# Reading a minibinder's interface with a transglutaminase

The binder covers a patch of a transglutaminase from an unclassified Mesorhizobium, made up of a loop near the start of the chain and neighbouring strands, loops and helix. The binder is a helical protein of 64 residues. All structures and binding outcomes here come from computation, not from laboratory measurement.

Target: MTTNGYAFAPPAARSFCARQARLCNPEGHVKQVKLTDQRMAELRRVNSSINAGIRERNDSSAGLGDDWRIPSKEGDCEDIAILKKSELMKRGWPASALLLTVAMLGGAGHTVLTVRTDKGDLILDNRTGAVRNWSQTSYRYFARQSQSESGKWLRIES

Starting binder: SEREILEKYLKELYEKFGNSDDIRMLEEYFGGKSVKDVPDADVKDAIDQIDEVYPYLEERYKNQ

The predicted pose of the binder on its target:
Amino acid sequence: MTTNGYAFAPPAARSFCARQARLCNPEGHVKQVKLTDQRMAELRRVNSSINAGIRERNDSSAGLGDDWRIPSKEGDCEDIAILKKSELMKRGWPASALLLTVAMLGGAGHTVLTVRTDKGDLILDNRTGAVRNWSQTSYRYFARQSQSESGKWLRIES
Amino acid sequence: SEREILEKYLKELYEKFGNSDDIRMLEEYFGGKSVKDVPDADVKDAIDQIDEVYPYLEERYKNQ
């Protein structure tokens, strides 16, 4: 997954980053993690348990969410991806390798979590328990969080 | 004024890049509001983002 230049940030991202700076600050500047079998199993467990524990709710908004937050029982795809990032950071994963990512799905945004590893960019998606390389998904990716600049979003080249 | 600057920016962006995913994301930012109804803080933020992103739009779409 390569990027080229800045993209417009998602609508709620500015106020979210003001409320939850930890989730937008790429502390440590780690560009990728070493993917061990233990780490891969942890990604699968976190993805599956959060997908099962948070009911997806479709808001009336255009799919990019009017309010980004850490959910407790239900949320949209952005809220679910945010919870996965928060949980992985609590487990010691570097924030700079955990990137909120927007794909275009039928003209609307869909938010997933990209995990940058030495074996590729892996996608944690609320619509599947499977953890796949981004190139093995069918999304048209638009933008992801910067690994180095807090609050910045980078345009993804397909 | 900043609101007049934003109106000029948006007119140019829609004319040059109107079918791009980049402009769709910018339209989501406003949530369907006209420029006159956008809060002042969001007007400044929109101008700053456009200034930052615009050179990359020109390069990204220069052959379209």

Each step makes replacements in the binder and is compared with the working design, the best so far.

## Step 1

Q: Characterise the predicted binding outcome of Y to E at position 56.

A: Predicted binding is essentially unchanged, so Y56 stays. In binder helix 3, either side chain rests against target G5 and Y6, suggesting the ring is dispensable. Small contacts appear elsewhere, including binder R24 with target M104, without evident benefit.

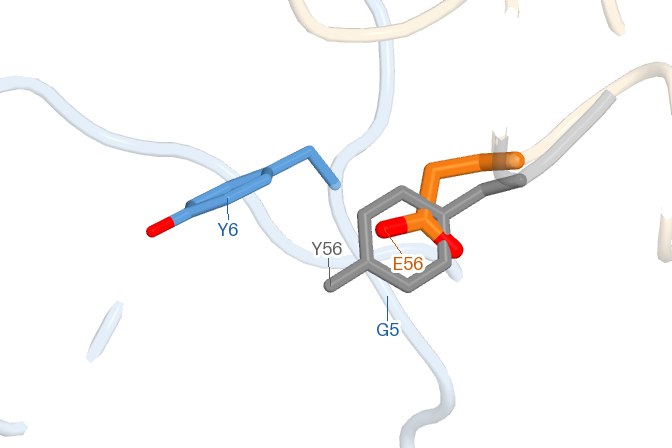
Y to E at position 56 beside target G5 and Y6, with the old side chain gray, the new one orange and target residues blue, as in all close-ups. Throughout, dashed lines are the polar contacts of just the one model drawn; the text goes by what most predictions agree on, which may be fewer bonds.

## Step 2

Q: Is L to A at position 26 a predicted improvement over the working design?

A: No, it is on par and is not kept. Alanine still touches target F8 from helix 2, so leucine's extra bulk seems to add little.

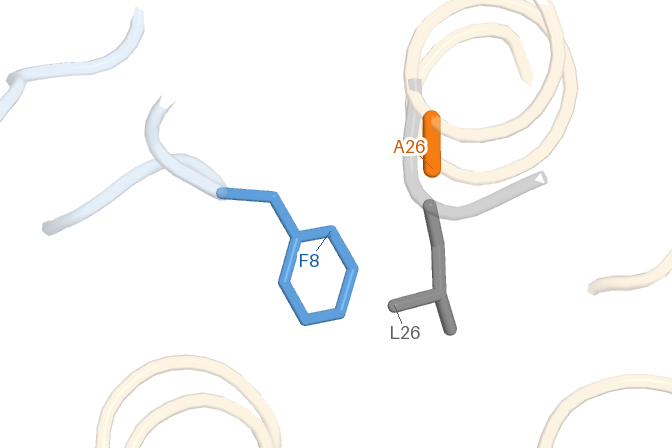
L to A at position 26, with target F8.

## Step 3

Q: What would you expect D to N at position 21, with R to Y at position 60, to do to binding?

A: Probably weaken it. Neutral N21 gives up aspartate's salt bridge to target R140 and its contact with F142, touching M104 instead. Y60 loses arginine's hydrogen bond to the target N4 backbone. Either loss could matter, and both replacements are dropped.

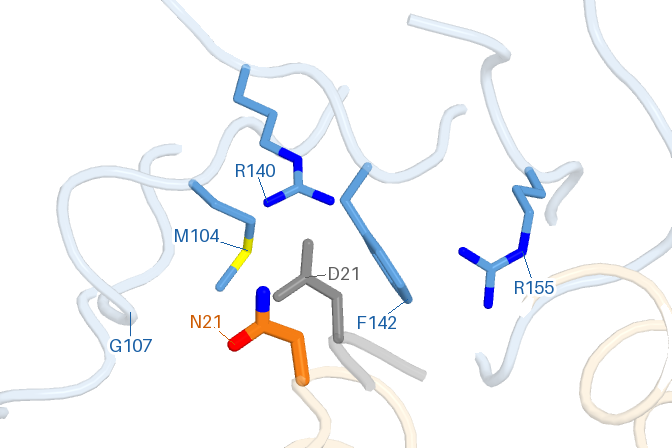
D to N at position 21, with target M104, R140, F142 and R155.

## Step 4

Q: Describe the change in predicted affinity from R to S at position 60.

A: Predicted affinity falls, so R60 stays. Serine in helix 3 still touches target R155 but lacks the hydrogen bond to the N4 backbone, and binder L57 loses contact with target F8. These losses apparently outweigh removing a positive charge near R155.

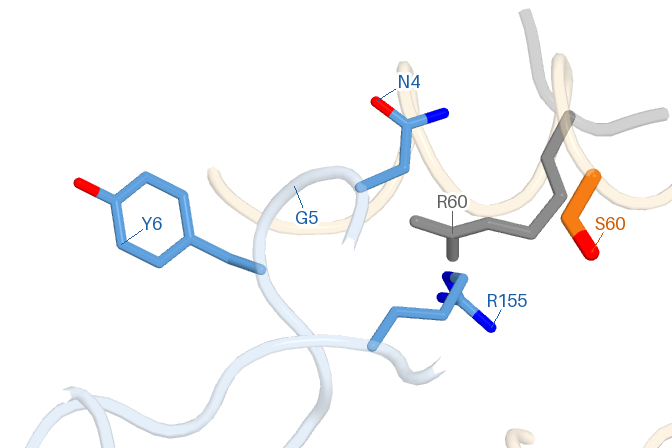
R to S at position 60, with target N4, Y6 and R155.

## Step 5

Q: Characterise the predicted binding outcome of R to Y at position 60 alone.

A: Predicted binding is impaired, and R60 stays. Tyrosine lies against target R155 but, like serine, misses the backbone hydrogen bond. This replacement could account for step 3, leaving the effect of N21 unknown.

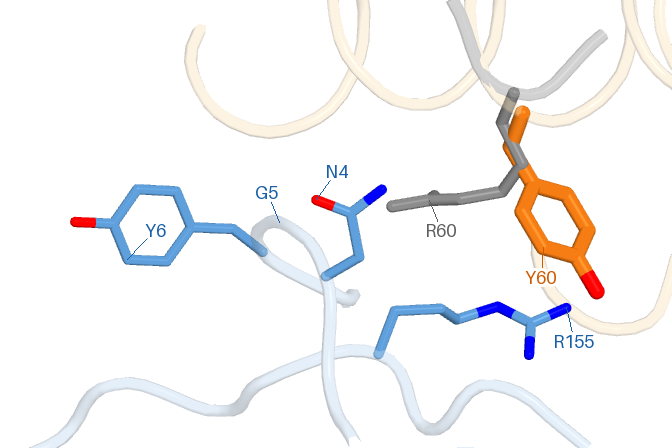
R to Y at position 60, with target N4, Y6 and R155.

## Step 6

Q: Is R to K at position 60 a predicted improvement?

A: No, it is a large step backward and is discarded. The binder can no longer be placed reliably, so positive charge alone is insufficient. Arginine's reach and branched hydrogen-bonding tip may be needed, though the contacts do not explain why lysine fares worse than serine.

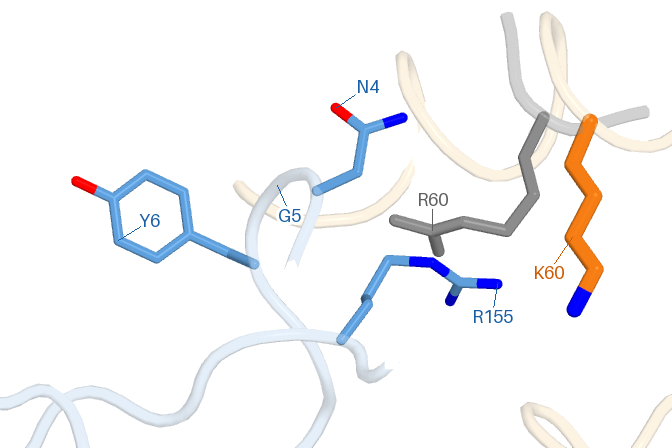
R to K at position 60, with target N4, Y6 and R155.

## Step 7

Q: What would you expect E to V at position 52 to do to binding, if anything?

A: Probably nothing, and E52 stays. Valine keeps the contact from helix 3 to target Y6 but loses the salt bridge to K152. That bridge may be worth little, or a new hydrogen bond from binder R60 to the target Y6 backbone may compensate.

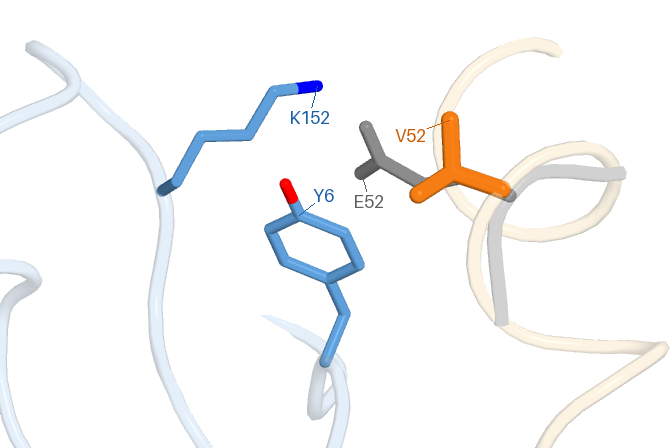
E to V at position 52, with target Y6 and K152.

## Step 8

Q: Describe the change in predicted affinity from D to W at position 22.

A: Predicted affinity falls sharply, so D22 stays. In helix 2, the aspartate nestles against target F8 and F142 and pairs with R155. Bulky, neutral tryptophan cannot form that salt bridge, and no dependable binding arrangement emerges.

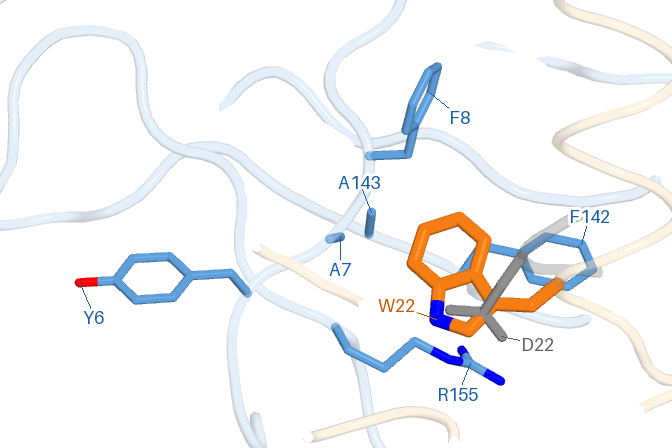
D to W at position 22, with target F8, F142 and R155.

## Step 9

Q: Characterise the predicted binding outcome of D to E at position 21, with F to L at position 30.

A: Predicted binding improves, and both enter the working design. In helix 2, D21 bridged to target R140. The longer E21 pairs with both R140 and R155, while leaving F142. Position 30 makes no lasting target contact with either side chain. The added salt bridge is a plausible cause, but neither replacement is tested alone.

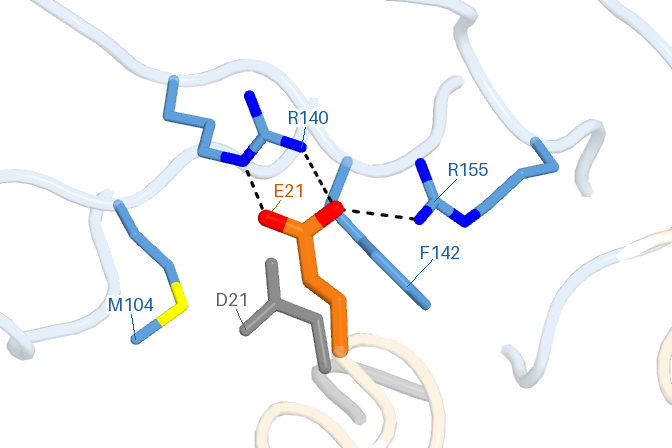
D to E at position 21, with target M104, R140, F142 and R155.

## Step 10

Q: Is Y to E at position 56, with R to K at position 60, a predicted improvement?

A: No, it is a major setback, and neither is kept. In the working design, R60 hydrogen-bonds to the backbone of target N4 and Y6, whereas the variant's placement is uncertain. Steps 1 and 6 point to lysine as the likelier cause.

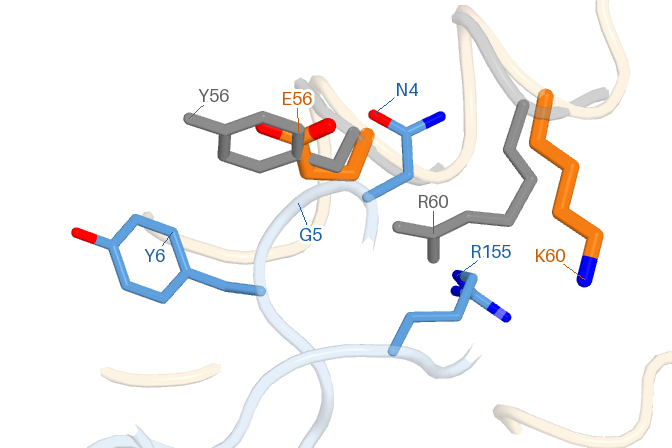
Y to E at position 56 and R to K at position 60, with target N4, G5, Y6 and R155.

## Step 11

Q: What would you expect L to N at position 57 to do to binding?

A: Probably weaken it greatly, so L57 stays. Leucine in helix 3 sits against target F8. Polar asparagine is likely a poor partner for that ring, and the complex cannot be modelled with confidence.

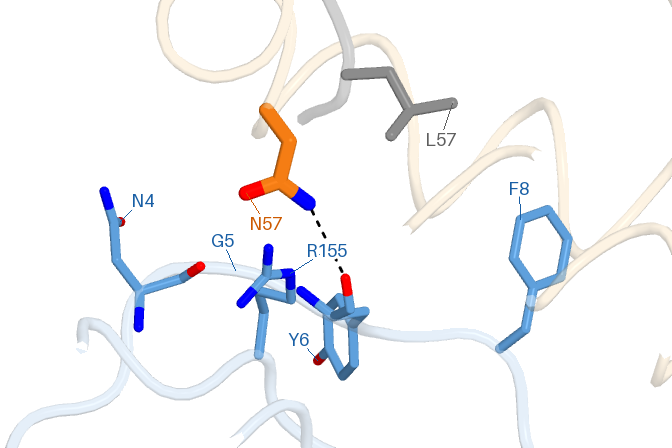
L to N at position 57, with target Y6, F8 and R155.

## Step 12

Q: Describe the change in predicted affinity from D to Q at position 22.

A: Predicted affinity drops steeply, and D22 stays. No reliable complex is found. Glutamine is polar and smaller than tryptophan, so bulk alone is an unlikely explanation. Both lack the charge that pairs with target R155.

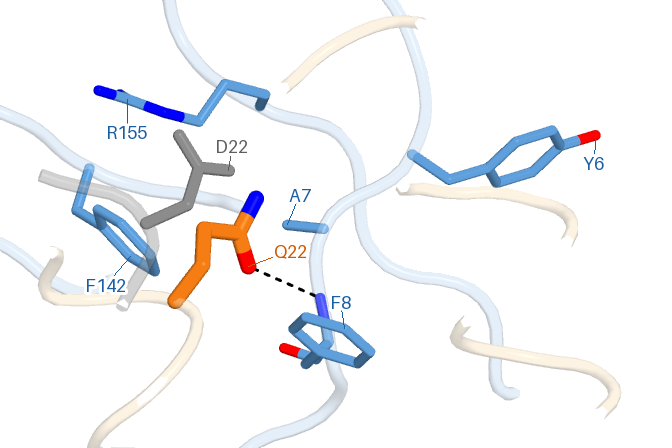
D to Q at position 22, with target F8, F142 and R155.

## Step 13

Q: Characterise the predicted binding outcome of D to L at position 22, with Q to L at position 49.

A: Predicted binding is severely impaired, and both are dropped. The binder has no settled position. Leucines can supply neither D22's salt bridge to target R155 nor the hydrogen bond from Q49, in helix 3, to the target A9 backbone. Since other D22 replacements suffice for such a fall, Q49's importance remains open.

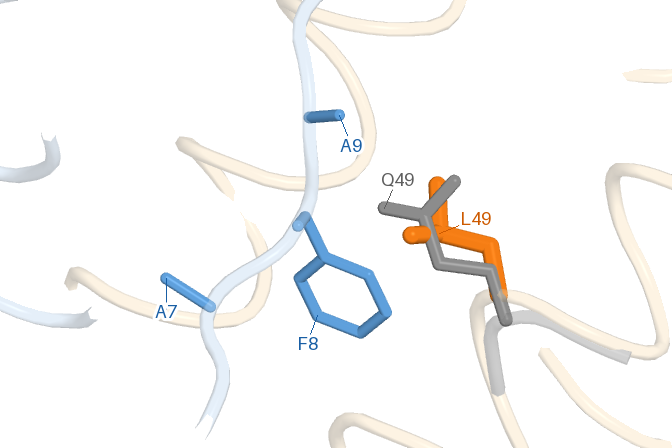
Q to L at position 49, laid onto the earlier design's pose, with target A7, F8 and A9.

## Step 14

Q: Is L to W at position 13, with E to W at position 21, a predicted improvement?

A: No, it is far worse and is discarded. The predicted placement becomes unreliable. L13, in helix 1, only grazes target F8, while E21 pairs with target R140 and R155. Lost salt bridges, crowding or a disturbed binder fold could each be responsible.

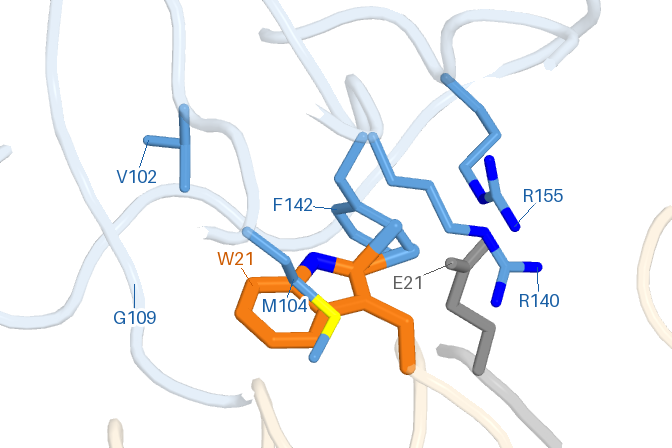
E to W at position 21, with target M104, R140, F142 and R155.

## Step 15

Q: What would you expect R to E at position 24 to do to binding, if anything?

A: Probably nothing, and R24 stays. Arginine in helix 2 just brushes target M104, and glutamate rests against it more fully. Methionine is uncharged, which may explain why reversing the charge matters little.

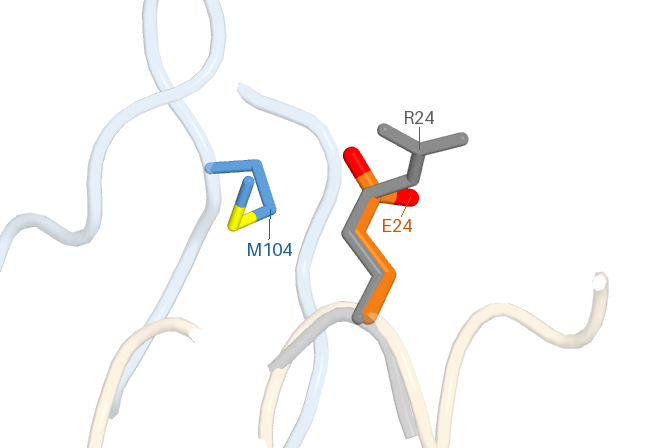
R to E at position 24, with target M104.

## Step 16

Q: Describe the change in predicted affinity from E to Y at position 28.

A: Predicted affinity rises, and Y28 joins the working design. Glutamate in helix 2 touched target G109 and hydrogen-bonded to its backbone. Tyrosine trades that bond for contact across A108 and G109, small residues that plausibly leave room for a flat ring. Binder E21 also gains contact with target M104, while binder Y29 loses a hydrogen bond to the target F8 backbone.

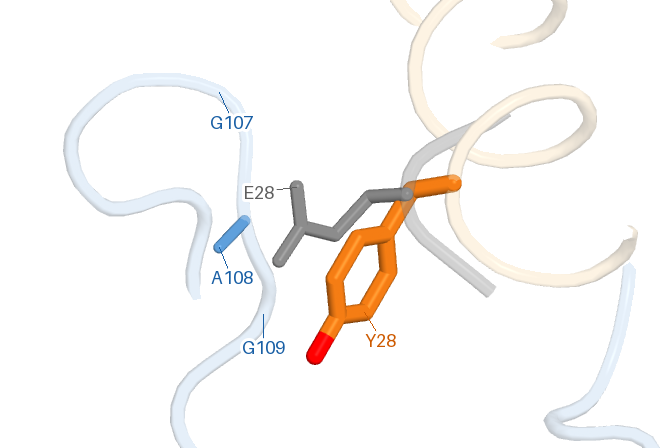
E to Y at position 28, with target G107, A108 and G109.

## Step 17

Q: Characterise the predicted binding outcome of E to D at position 52, with Y to D at position 56.

A: Predicted binding is badly impaired, so neither is kept. D52 retains target Y6 and the salt bridge to K152, but D56 no longer holds onto G5 and Y6. The binder shifts, moving its Y28 off target A108 and G109 toward P11. Aspartate may be too short at position 56, though neither replacement is isolated.

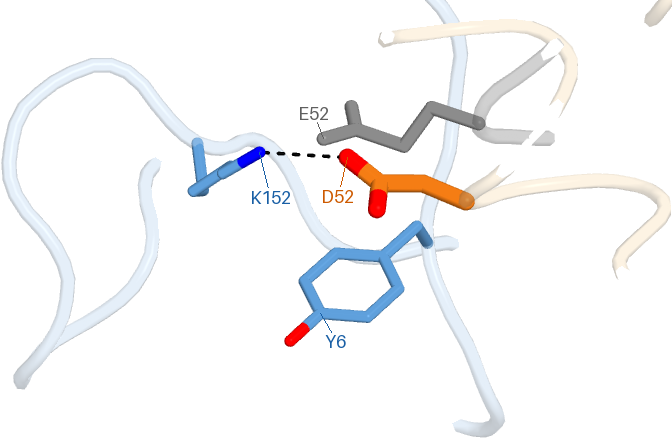
E to D at position 52, with target Y6 and K152.

## The final design

The best design comes from step 16 and carries E21, Y28 and L30. Its predicted binding is far better than the starting binder's, and its interface is modelled with confidence.

Final binder: SEREILEKYLKELYEKFGNSEDIRMLEYYLGGKSVKDVPDADVKDAIDQIDEVYPYLEERYKNQ

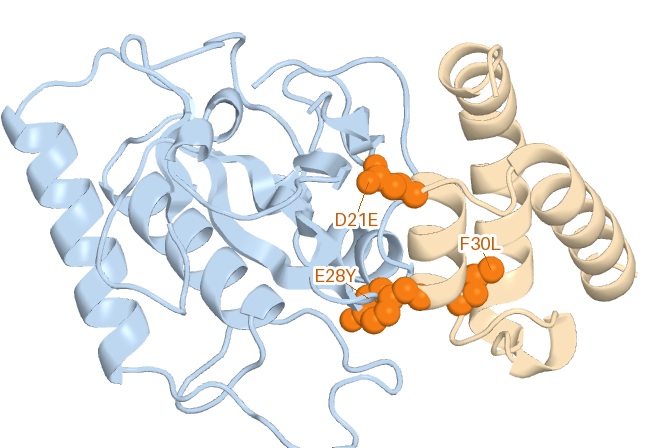
The final complex, with the target pale blue, the binder pale orange and side chains that differ from the start as orange spheres.

## What this target wants

The predictions favor acidic side chains facing target R140 and R155: aspartate at binder position 22 and, less certainly, glutamate at 21. They favor arginine at 60 for hydrogen bonding to the target N4 and Y6 backbone, and tyrosine at 28 over target A108 and G109. Target F8 appears to want nonpolar cover, notably from binder L57, with I50 and V53 alongside.

Binder positions 24, 26, 52 and 56 each tolerate the single replacement tried. The predictions argue against neutral residues at 22, replacing R60 even with lysine, a polar residue at 57, tryptophans together at 13 and 21, and aspartates together at 52 and 56.